# Antibody mutations against YfcL

The target is the YfcL protein of Asticcacaulis taihuensis, possibly a single domain of it: MIDLDVDAGANAIVQLLEHYKTGQLERGVAAQQLMTFLGEAAQGMDLTADEDKRIEVYVMTLLRWIETDDLNPDEAASDLCDMRELAEANDPEFLDLLDTDAE

The starting Fv, with heavy (H:) and light (L:) chains numbered sequentially and unprefixed residues reserved for the target: VH: EVQLVESGGGLVQPGGSLRLSCAASGFTIDRLYIHWVRQAPGKGLEWVASIYLYKGDTYYADSVKGRFTISADTSKNTAYLQMNSLRAEDTAVYYCARSYERFGSRGRSKMSYWGQGTLVTVSS VL: DIQMTQSPSSLSASVGDRVTITCRASQSIDDNLAWYQQKPGKAPKLLIYSASKLRSGVPSRFSGSRSGTDFTLTISSLQPEDFATYYCQQGDEYSGIWTFGQGTKVEIK

Backbone model:
Amino acid sequence: MIDLDVDAGANAIVQLLEHYKTGQLERGVAAQQLMTFLGEAAQGMDLTADEDKRIEVYVMTLLRWIETDDLNPDEAASDLCDMRELAEANDPEFLDLLDTDAE
Amino acid sequence: EVQLVESGGGLVQPGGSLRLSCAASGFTIDRLYIHWVRQAPGKGLEWVASIYLYKGDTYYADSVKGRFTISADTSKNTAYLQMNSLRAEDTAVYYCARSYERFGSRGRSKMSYWGQGTLVTVSS
Amino acid sequence: DIQMTQSPSSLSASVGDRVTITCRASQSIDDNLAWYQQKPGKAPKLLIYSASKLRSGVPSRFSGSRSGTDFTLTISSLQPEDFATYYCQQGDEYSGIWTFGQGTKVEIK
């Protein structure tokens, strides 16, 4: 099982998402690992409970798009690494980019 | 802290050349757009050029096509605007700005961070 | 090419007034529109993206709305720090062009 930590590189994230896409990793487990990855990156931002919920919405949308082939694992991993960078920099754009427009 | 810092502005004669730099700090130039937007004295904002760094795609306003070239050096976390064949109407403050591309579409009209600008004066 | 027609060019208002600025696109741009505030001698600041979404940290007195190709920026109760010029902007990689409105200068009486 791939266990993402805050220092995980793009290759580890791609591997996790490929396992999800091929059915080797359950959706709930994939979602929890990605939410933990972003949540740990965002520790310094002191997010509210509502803002943490938006991380879940973002992750679930990303996994849905992987499932439908609207987003490939390499693109998703790059997105997640960018989100980690924003969170670690305490960049408020992190919150704006959690909006998936999938409402 | 996210910052964009423009440099390289100055006084240049018509027909001359100038290279502007946009140095980024607090983030890595990668899967995003860097834009150059200019503002002539007392006038509004005018988009000049954009580069999508992940794939290297470049875009130019008609007023600068063939004269200006946008580029980036990711090892220096810096974008550039090479301006050739400068004209008096190119006189402006030049800003660089960042926008993220996320999931391919939404937020394109979202220049979230801007530099302080660098003044280019094209005068005889 | 998409043209953005912004109105009015300028307005004067008192603290506490409701201020409305409009921007019209010459053709459909869906909700792909942003609003910026610029104070004299400063770079523009993003206020609103996707027509109606408030950027994090922007005061809630700012709001945006869309009706077809007509877009509106509203300041519900004008404050002294809202004295500025406001710009709308559209653009994406598919059109390959980013376009600003000509701006609206808001002056406090």

None of these antibodies has been made or assayed, so every structure and binding effect is a prediction.

## H:R102H and H:S112L

In CDR-H3, H:R102 lies against L97 and D99, hydrogen-bonding to their backbones, while H:S112 hydrogen-bonds to E93. What do histidine and leucine do here?

Together they are computed to be neutral, so the starting design remains the parent sequence. Histidine hydrogen-bonds to Y58 and touches D79, M83 and L97. Leucine rests on E93, which loses its salt bridge with H:K110. Gains and losses may cancel.

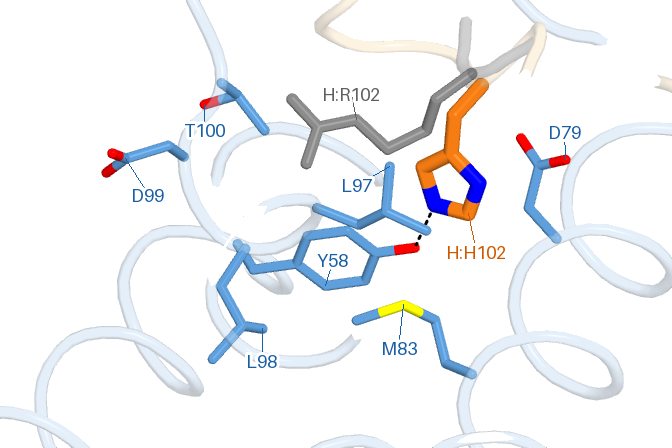
H:R102H near Y58, D79, M83 and L97, with the old side chain gray, the new one orange and target residues blue. Only one of the repeated predictions is pictured each time, with dashes for its possible hydrogen bonds; only those that persist from model to model count as bonds in the text.

## H:D30H and H:R106N

Neither H:D30 in CDR-H1 nor H:R106 in CDR-H3 holds a steady contact with the target. Does replacing them matter?

The computed effect is neutral. The new residues also stay unengaged, which probably explains the indifference.

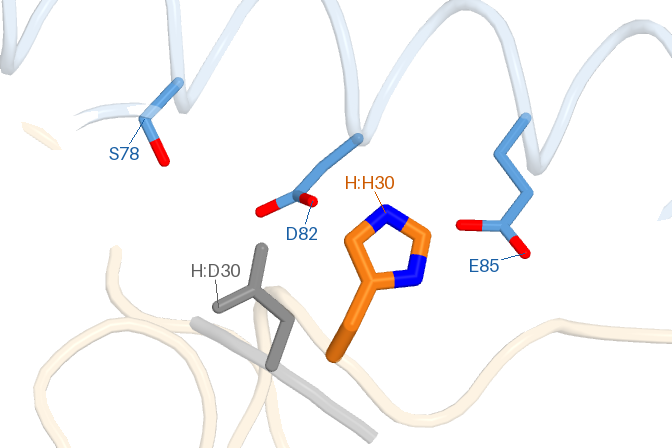
H:D30H with S78, D82 and E85.

## H:R31K and H:F103H

H:R31 hydrogen-bonds to S78 and pairs with D79, and H:F103 nestles against Y58, W65, L71 and D79. How do lysine and histidine compare?

They are computed to do about equally well. Lysine lies against D82, while histidine leaves the hydrophobic residues for E75 and D79. Its hydrogen bonds to D79 may offset the lost packing.

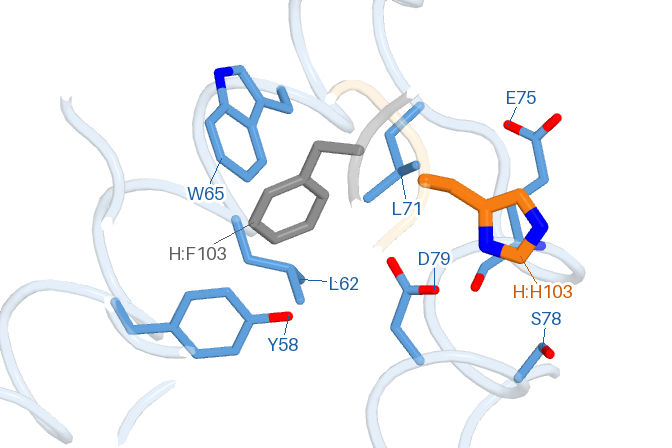
H:F103H among Y58, W65, L71, E75 and D79.

## H:S112W and L:L54E

H:S112 bonds to E93, and L:L54 in CDR-L2 only grazes D96. What follows from tryptophan and glutamate?

This candidate is computed to be unfavorable and is dropped. No reliable binding geometry emerges, so contacts cannot explain it. Crowding by tryptophan or repulsion between glutamate and the acidic target could contribute.

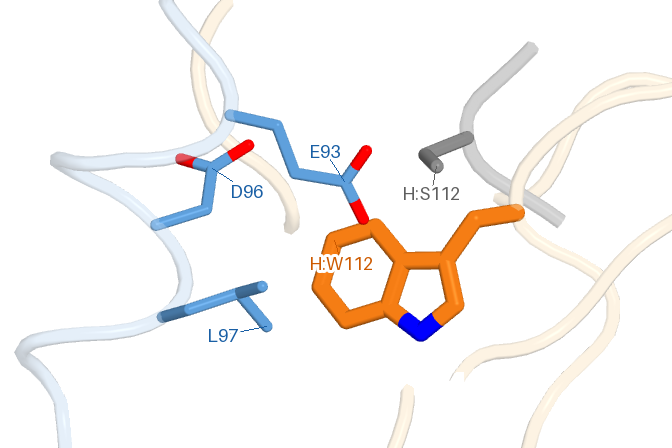
H:S112W beside E93, D96 and L97.

## H:T28A, H:R31K and H:Y113A

The backbone of H:T28 bonds to E85, H:R31 engages S78 and D79, and H:Y113 hydrogen-bonds to D91. How does changing all three play out?

The combination is computed to be unfavorable, and its placement on the target is uncertain. H:R31K was tolerated earlier in other company, so suspicion leans toward the alanines, one of which removes the hydroxyl available to D91.

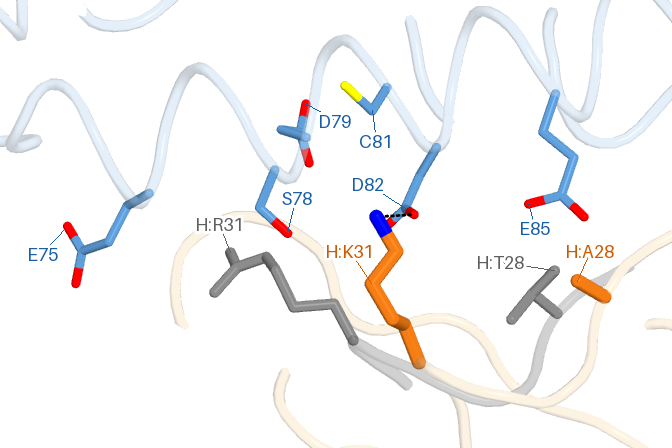
H:R31K and H:T28A near S78, D79, D82 and E85.

## H:Y100F

The ring of H:Y100 in CDR-H3 contacts D82, L86, E93 and L97. Does its hydroxyl matter?

Removing it is computed to make no real difference, and tyrosine stays. Phenylalanine loses E93 but keeps the other neighbors, suggesting that the hydroxyl adds little.

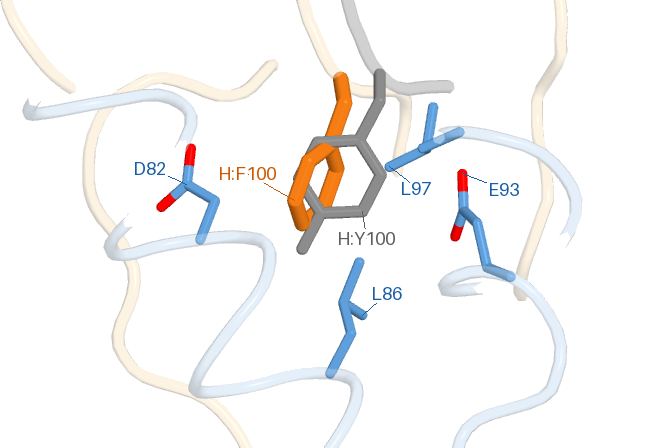
H:Y100F with D82, L86, E93 and L97.

## H:R31W and H:S112N

H:R31 bonds to S78 and D79, and H:S112 to E93. What happens with tryptophan and asparagine in their places?

The result is computed to be unfavorable, with no dependable model of the complex. Losing a positive charge beside D79 is a plausible cost, but the mutations cannot be separated.

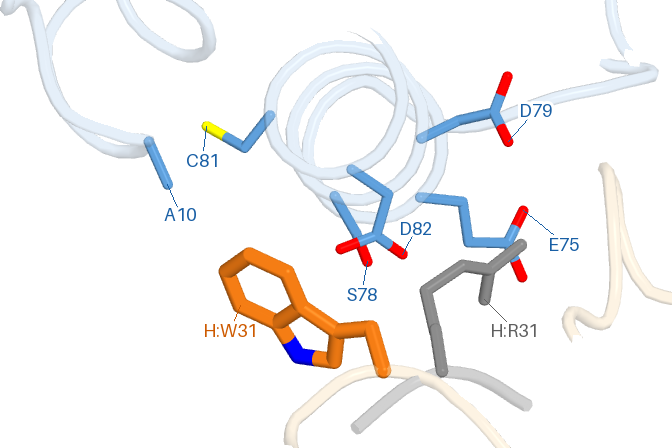
H:R31W near E75, S78, D79 and D82.

## H:R106Y

H:R106 has no lasting partner on the target. What does a tyrosine change?

The mutation is computed to be neutral and is not kept. The ring reaches D101, but touching this loop residue apparently adds little.

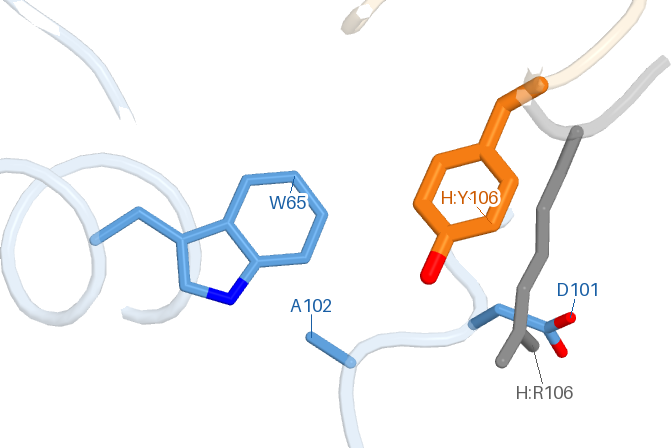
H:R106Y near W65, D101 and A102.

## H:R102I

H:R102 runs along L97 and D99, bonding to their backbones. How does isoleucine fare?

It is computed to be strongly favorable and enters the parent sequence. Isoleucine gives up those hydrogen bonds and sits against D79 and L97. A compact hydrophobic side chain probably fits this spot better than arginine or the polar histidine, even on an acidic target.

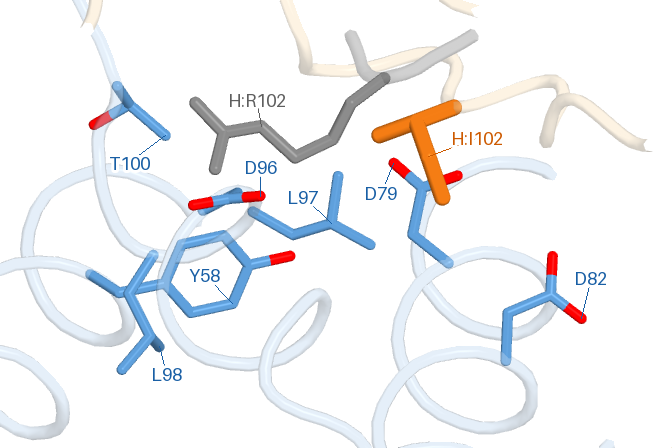
H:R102I with Y58, D79, D82 and L97.

## H:Y100V and H:R106N

In the new parent sequence, H:Y100 touches D82 and L86, and H:R106 forms salt bridges with D101 and E103. What comes of valine and asparagine?

The pair is computed to be favorable, and both carry forward. Valine meets E93 and L97, and asparagine hydrogen-bonds to D101. H:I29 now lies against D82 and L86, perhaps using room the ring has vacated. H:R106N was part of a neutral candidate earlier, which hints at valine without isolating it.

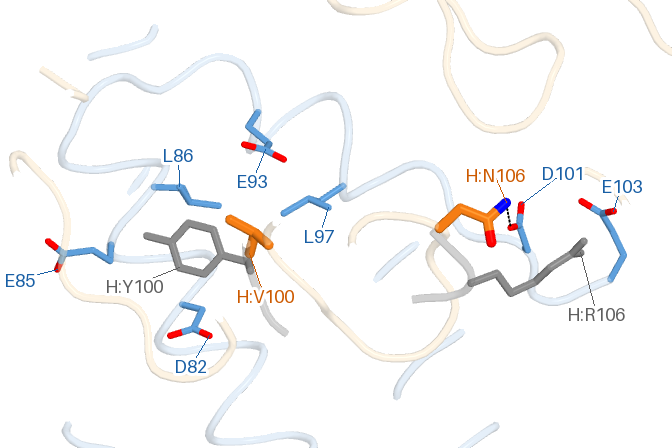
H:Y100V and H:R106N with D82, L86, E93, L97, D101 and E103.

## H:T28H, H:D30Q and H:V100K

H:T28 brushes E85, H:D30 sits near the like-charged D82, and H:V100 contacts E93 and L97. What is the effect of histidine, glutamine and lysine?

Overall it is computed to be neutral, leaving the parent sequence unchanged. Histidine and glutamine make only glancing contact, while lysine forms a salt bridge with D82. Better charge matching may merely repay the loss of valine's packing.

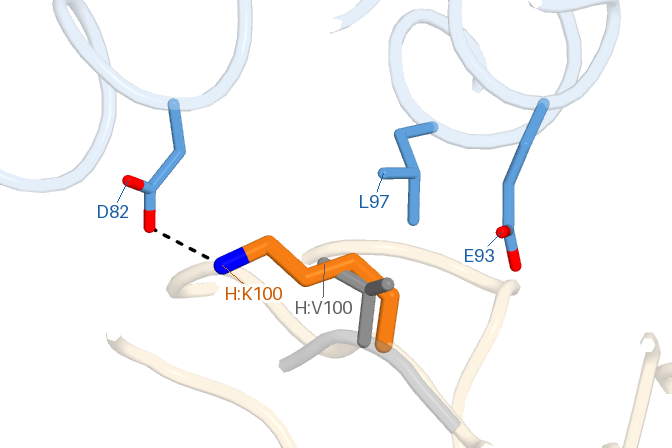
H:V100K with D82, E93 and L97.

## H:T28R and H:I29H

In CDR-H1, H:T28 skims E85 and H:I29 leans on D82 and L86. How do arginine and histidine perform?

They are computed to be unfavorable. The arginine's backbone bonds to E85 and histidine bonds to D82, but the L86 contact disappears. These polar links seem a poor exchange for hydrophobic packing.

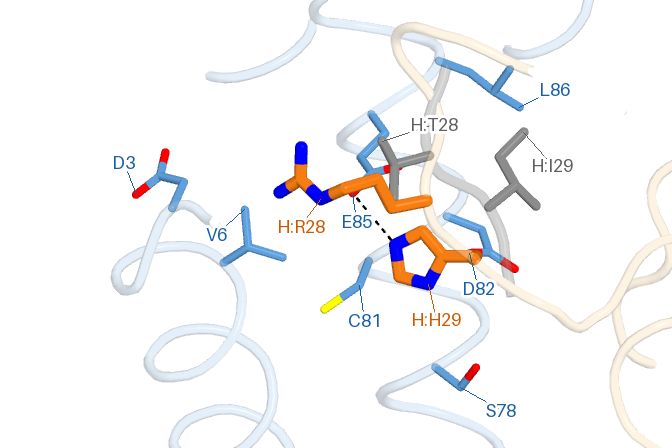
H:I29H and H:T28R near D82, E85 and L86.

## H:I29V, H:G104P and H:Y113N

H:I29 contacts D82 and L86, H:G104 shares a backbone hydrogen bond with D101, and H:Y113 both touches and bonds to D91. Where do valine, proline and asparagine lead?

This set is computed to be strongly unfavorable. Valine and asparagine lose hold of the target, and H:R98 loses its salt bridge to E93. Proline reaches L97 and T100 but has no backbone NH and may distort the loop. Any of these could contribute.

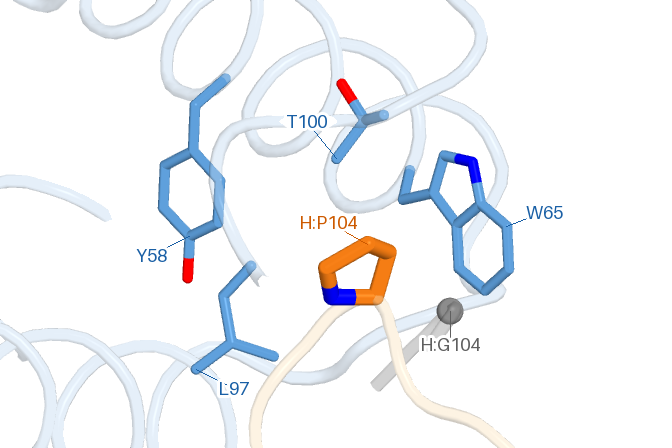
H:G104P with Y58, W65, L97 and T100.

## H:F27L, H:I102F and H:S112R

H:F27 makes no steady contact, H:I102 fits against Y58, D79 and L97, and H:S112 bonds to E93. What about leucine, phenylalanine and arginine?

A strongly unfavorable effect is computed, despite new contacts. Leucine reaches E85 and L86 as H:I29 loses L86. Phenylalanine trades Y58 for D82 and M83, and arginine pairs with E93 and D96 as H:K110 loses them. The newcomers may largely displace useful interactions, though no single cause is established.

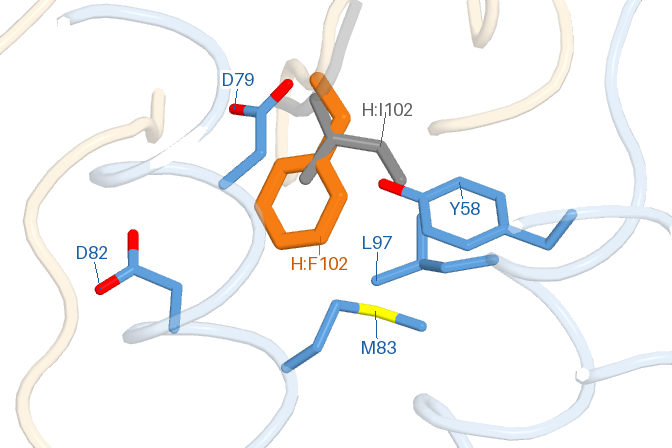
H:I102F among Y58, D79, D82, M83 and L97.

## H:F103Y, H:G104L and L:Y49W

H:F103 touches W65, D70 and L71, and H:G104 bonds to the D101 backbone. The framework residue L:Y49 rests on D96 and bonds to its backbone and to D99. How do these larger side chains fare?

The trio is computed to be favorable and joins the parent sequence. Leucine settles among Y58, T61, L62, W65 and T100, while tyrosine lies against L71, E75 and D79. Both bond to D79 through their backbones. Tryptophan keeps only the packing on D96, and H:R108 gains a salt bridge to D101. Filling the largely hydrophobic patch with leucine is a likely benefit, although it is not tested alone.

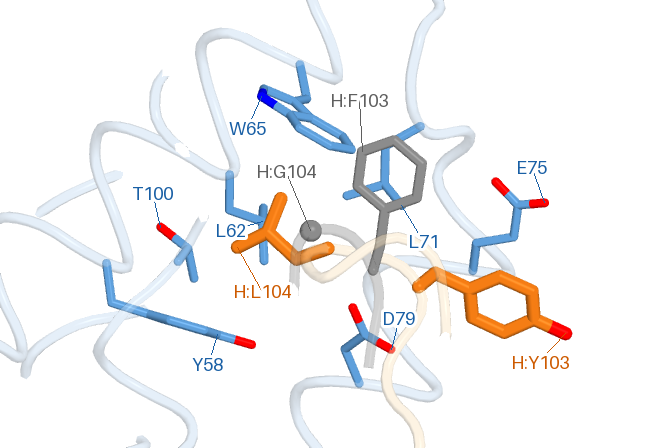
H:G104L and H:F103Y with Y58, L62, W65, L71, E75 and D79.

## H:L104F and L:R55K

H:L104 occupies the patch around Y58, L62 and W65, while L:R55 hardly reaches D96. What do phenylalanine and lysine bring?

The outcome is computed to be strongly unfavorable. Phenylalanine keeps leucine's neighbors and adds L71, and lysine pairs with D96, but H:R108 loses D101. The contacts hardly explain so large a drop, though the ring may be too bulky.

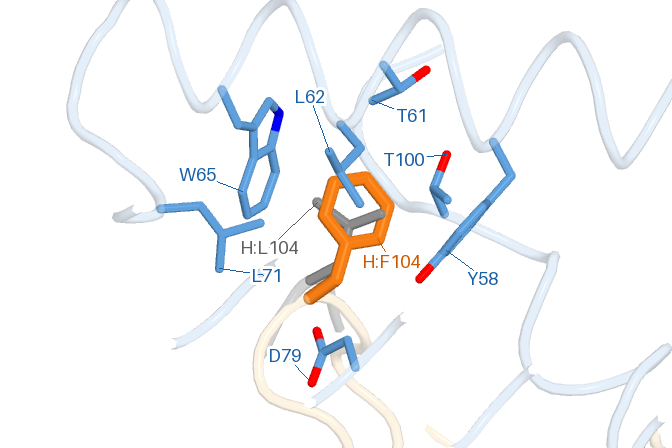
H:L104F among Y58, T61, L62, W65 and L71.

## H:D30K and H:K55D

Neither H:D30 nor H:K55, in CDR-H2, steadily touches the target. Does reversing their charges matter?

The swap is computed to be unfavorable. Both positions remain out of contact, while H:K110 gains D96 and H:R108 loses D101. The cause is unclear and may be indirect.

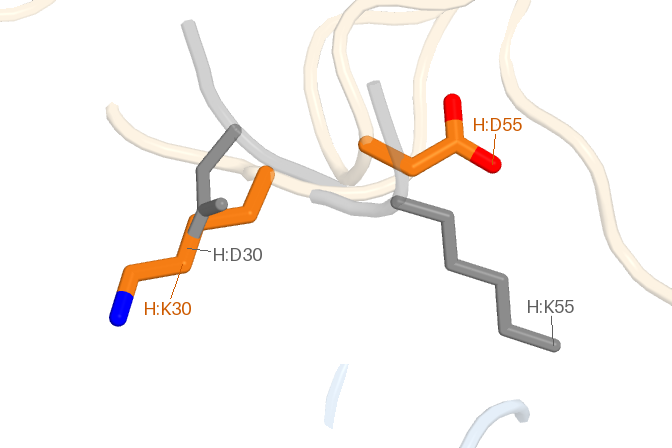
H:D30K and H:K55D, with no target residue close enough to be drawn.

## L:S50G

L:S50 in CDR-L2 has only a faint contact with D101. What happens without its side chain?

Glycine is computed to be unfavorable. It makes no steady contact, and L:K53 loses its hydrogen bond to the D99 backbone. Serine may help hold the loop in shape.

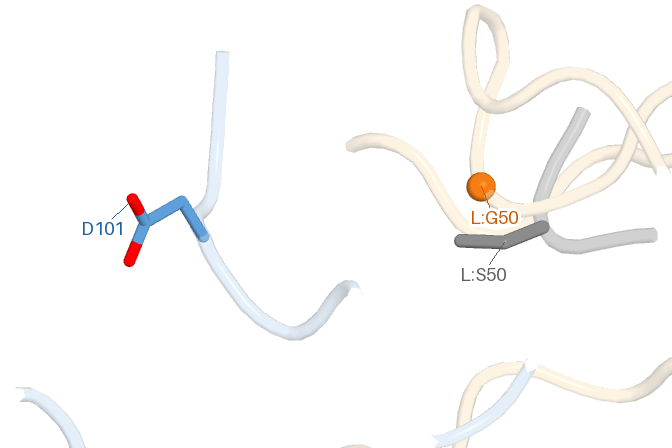
L:S50G beside D101.

## What YfcL wants from a binder

The best design carries H:Y100V, H:R102I, H:F103Y, H:G104L, H:R106N and L:Y49W. It is computed to be strongly favorable relative to the start, with a confidently modelled interface.

Its sequence: VH: EVQLVESGGGLVQPGGSLRLSCAASGFTIDRLYIHWVRQAPGKGLEWVASIYLYKGDTYYADSVKGRFTISADTSKNTAYLQMNSLRAEDTAVYYCARSVEIYLSNGRSKMSYWGQGTLVTVSS VL: DIQMTQSPSSLSASVGDRVTITCRASQSIDDNLAWYQQKPGKAPKLLIWSASKLRSGVPSRFSGSRSGTDFTLTISSLQPEDFATYYCQQGDEYSGIWTFGQGTKVEIK

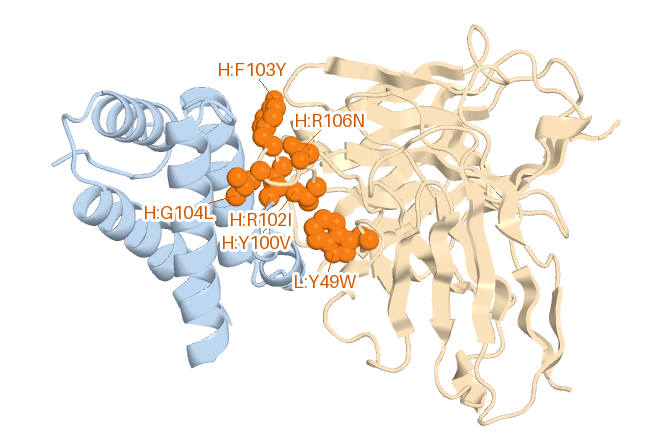
The whole final complex, with the target pale blue, the binder pale orange and side chains that differ from the start as orange spheres.

The predictions favor a CDR-H3 with moderately sized hydrophobic side chains: H:V100 and H:I102 against L97, and H:L104 against Y58, L62 and W65, with the ring of H:Y103 beside L71. Only the benefit of H:I102 is shown in isolation.

Around this core, the models favor positive charges and hydrogen-bond donors facing the target's acids. H:R98, H:K110, H:S112 and H:Y113 engage D91 and E93, while H:R108 and L:K53 pair with D101. L:W49 and L:S56 hold D96.

The predictions argue against glycine at L:50. More tentatively, since the mutations came in groups, they disfavor phenylalanine at H:102 or H:104, proline at H:104, and replacing H:I29 or H:Y113. A new salt bridge alone is no assurance of better predicted binding, especially when it displaces an existing one.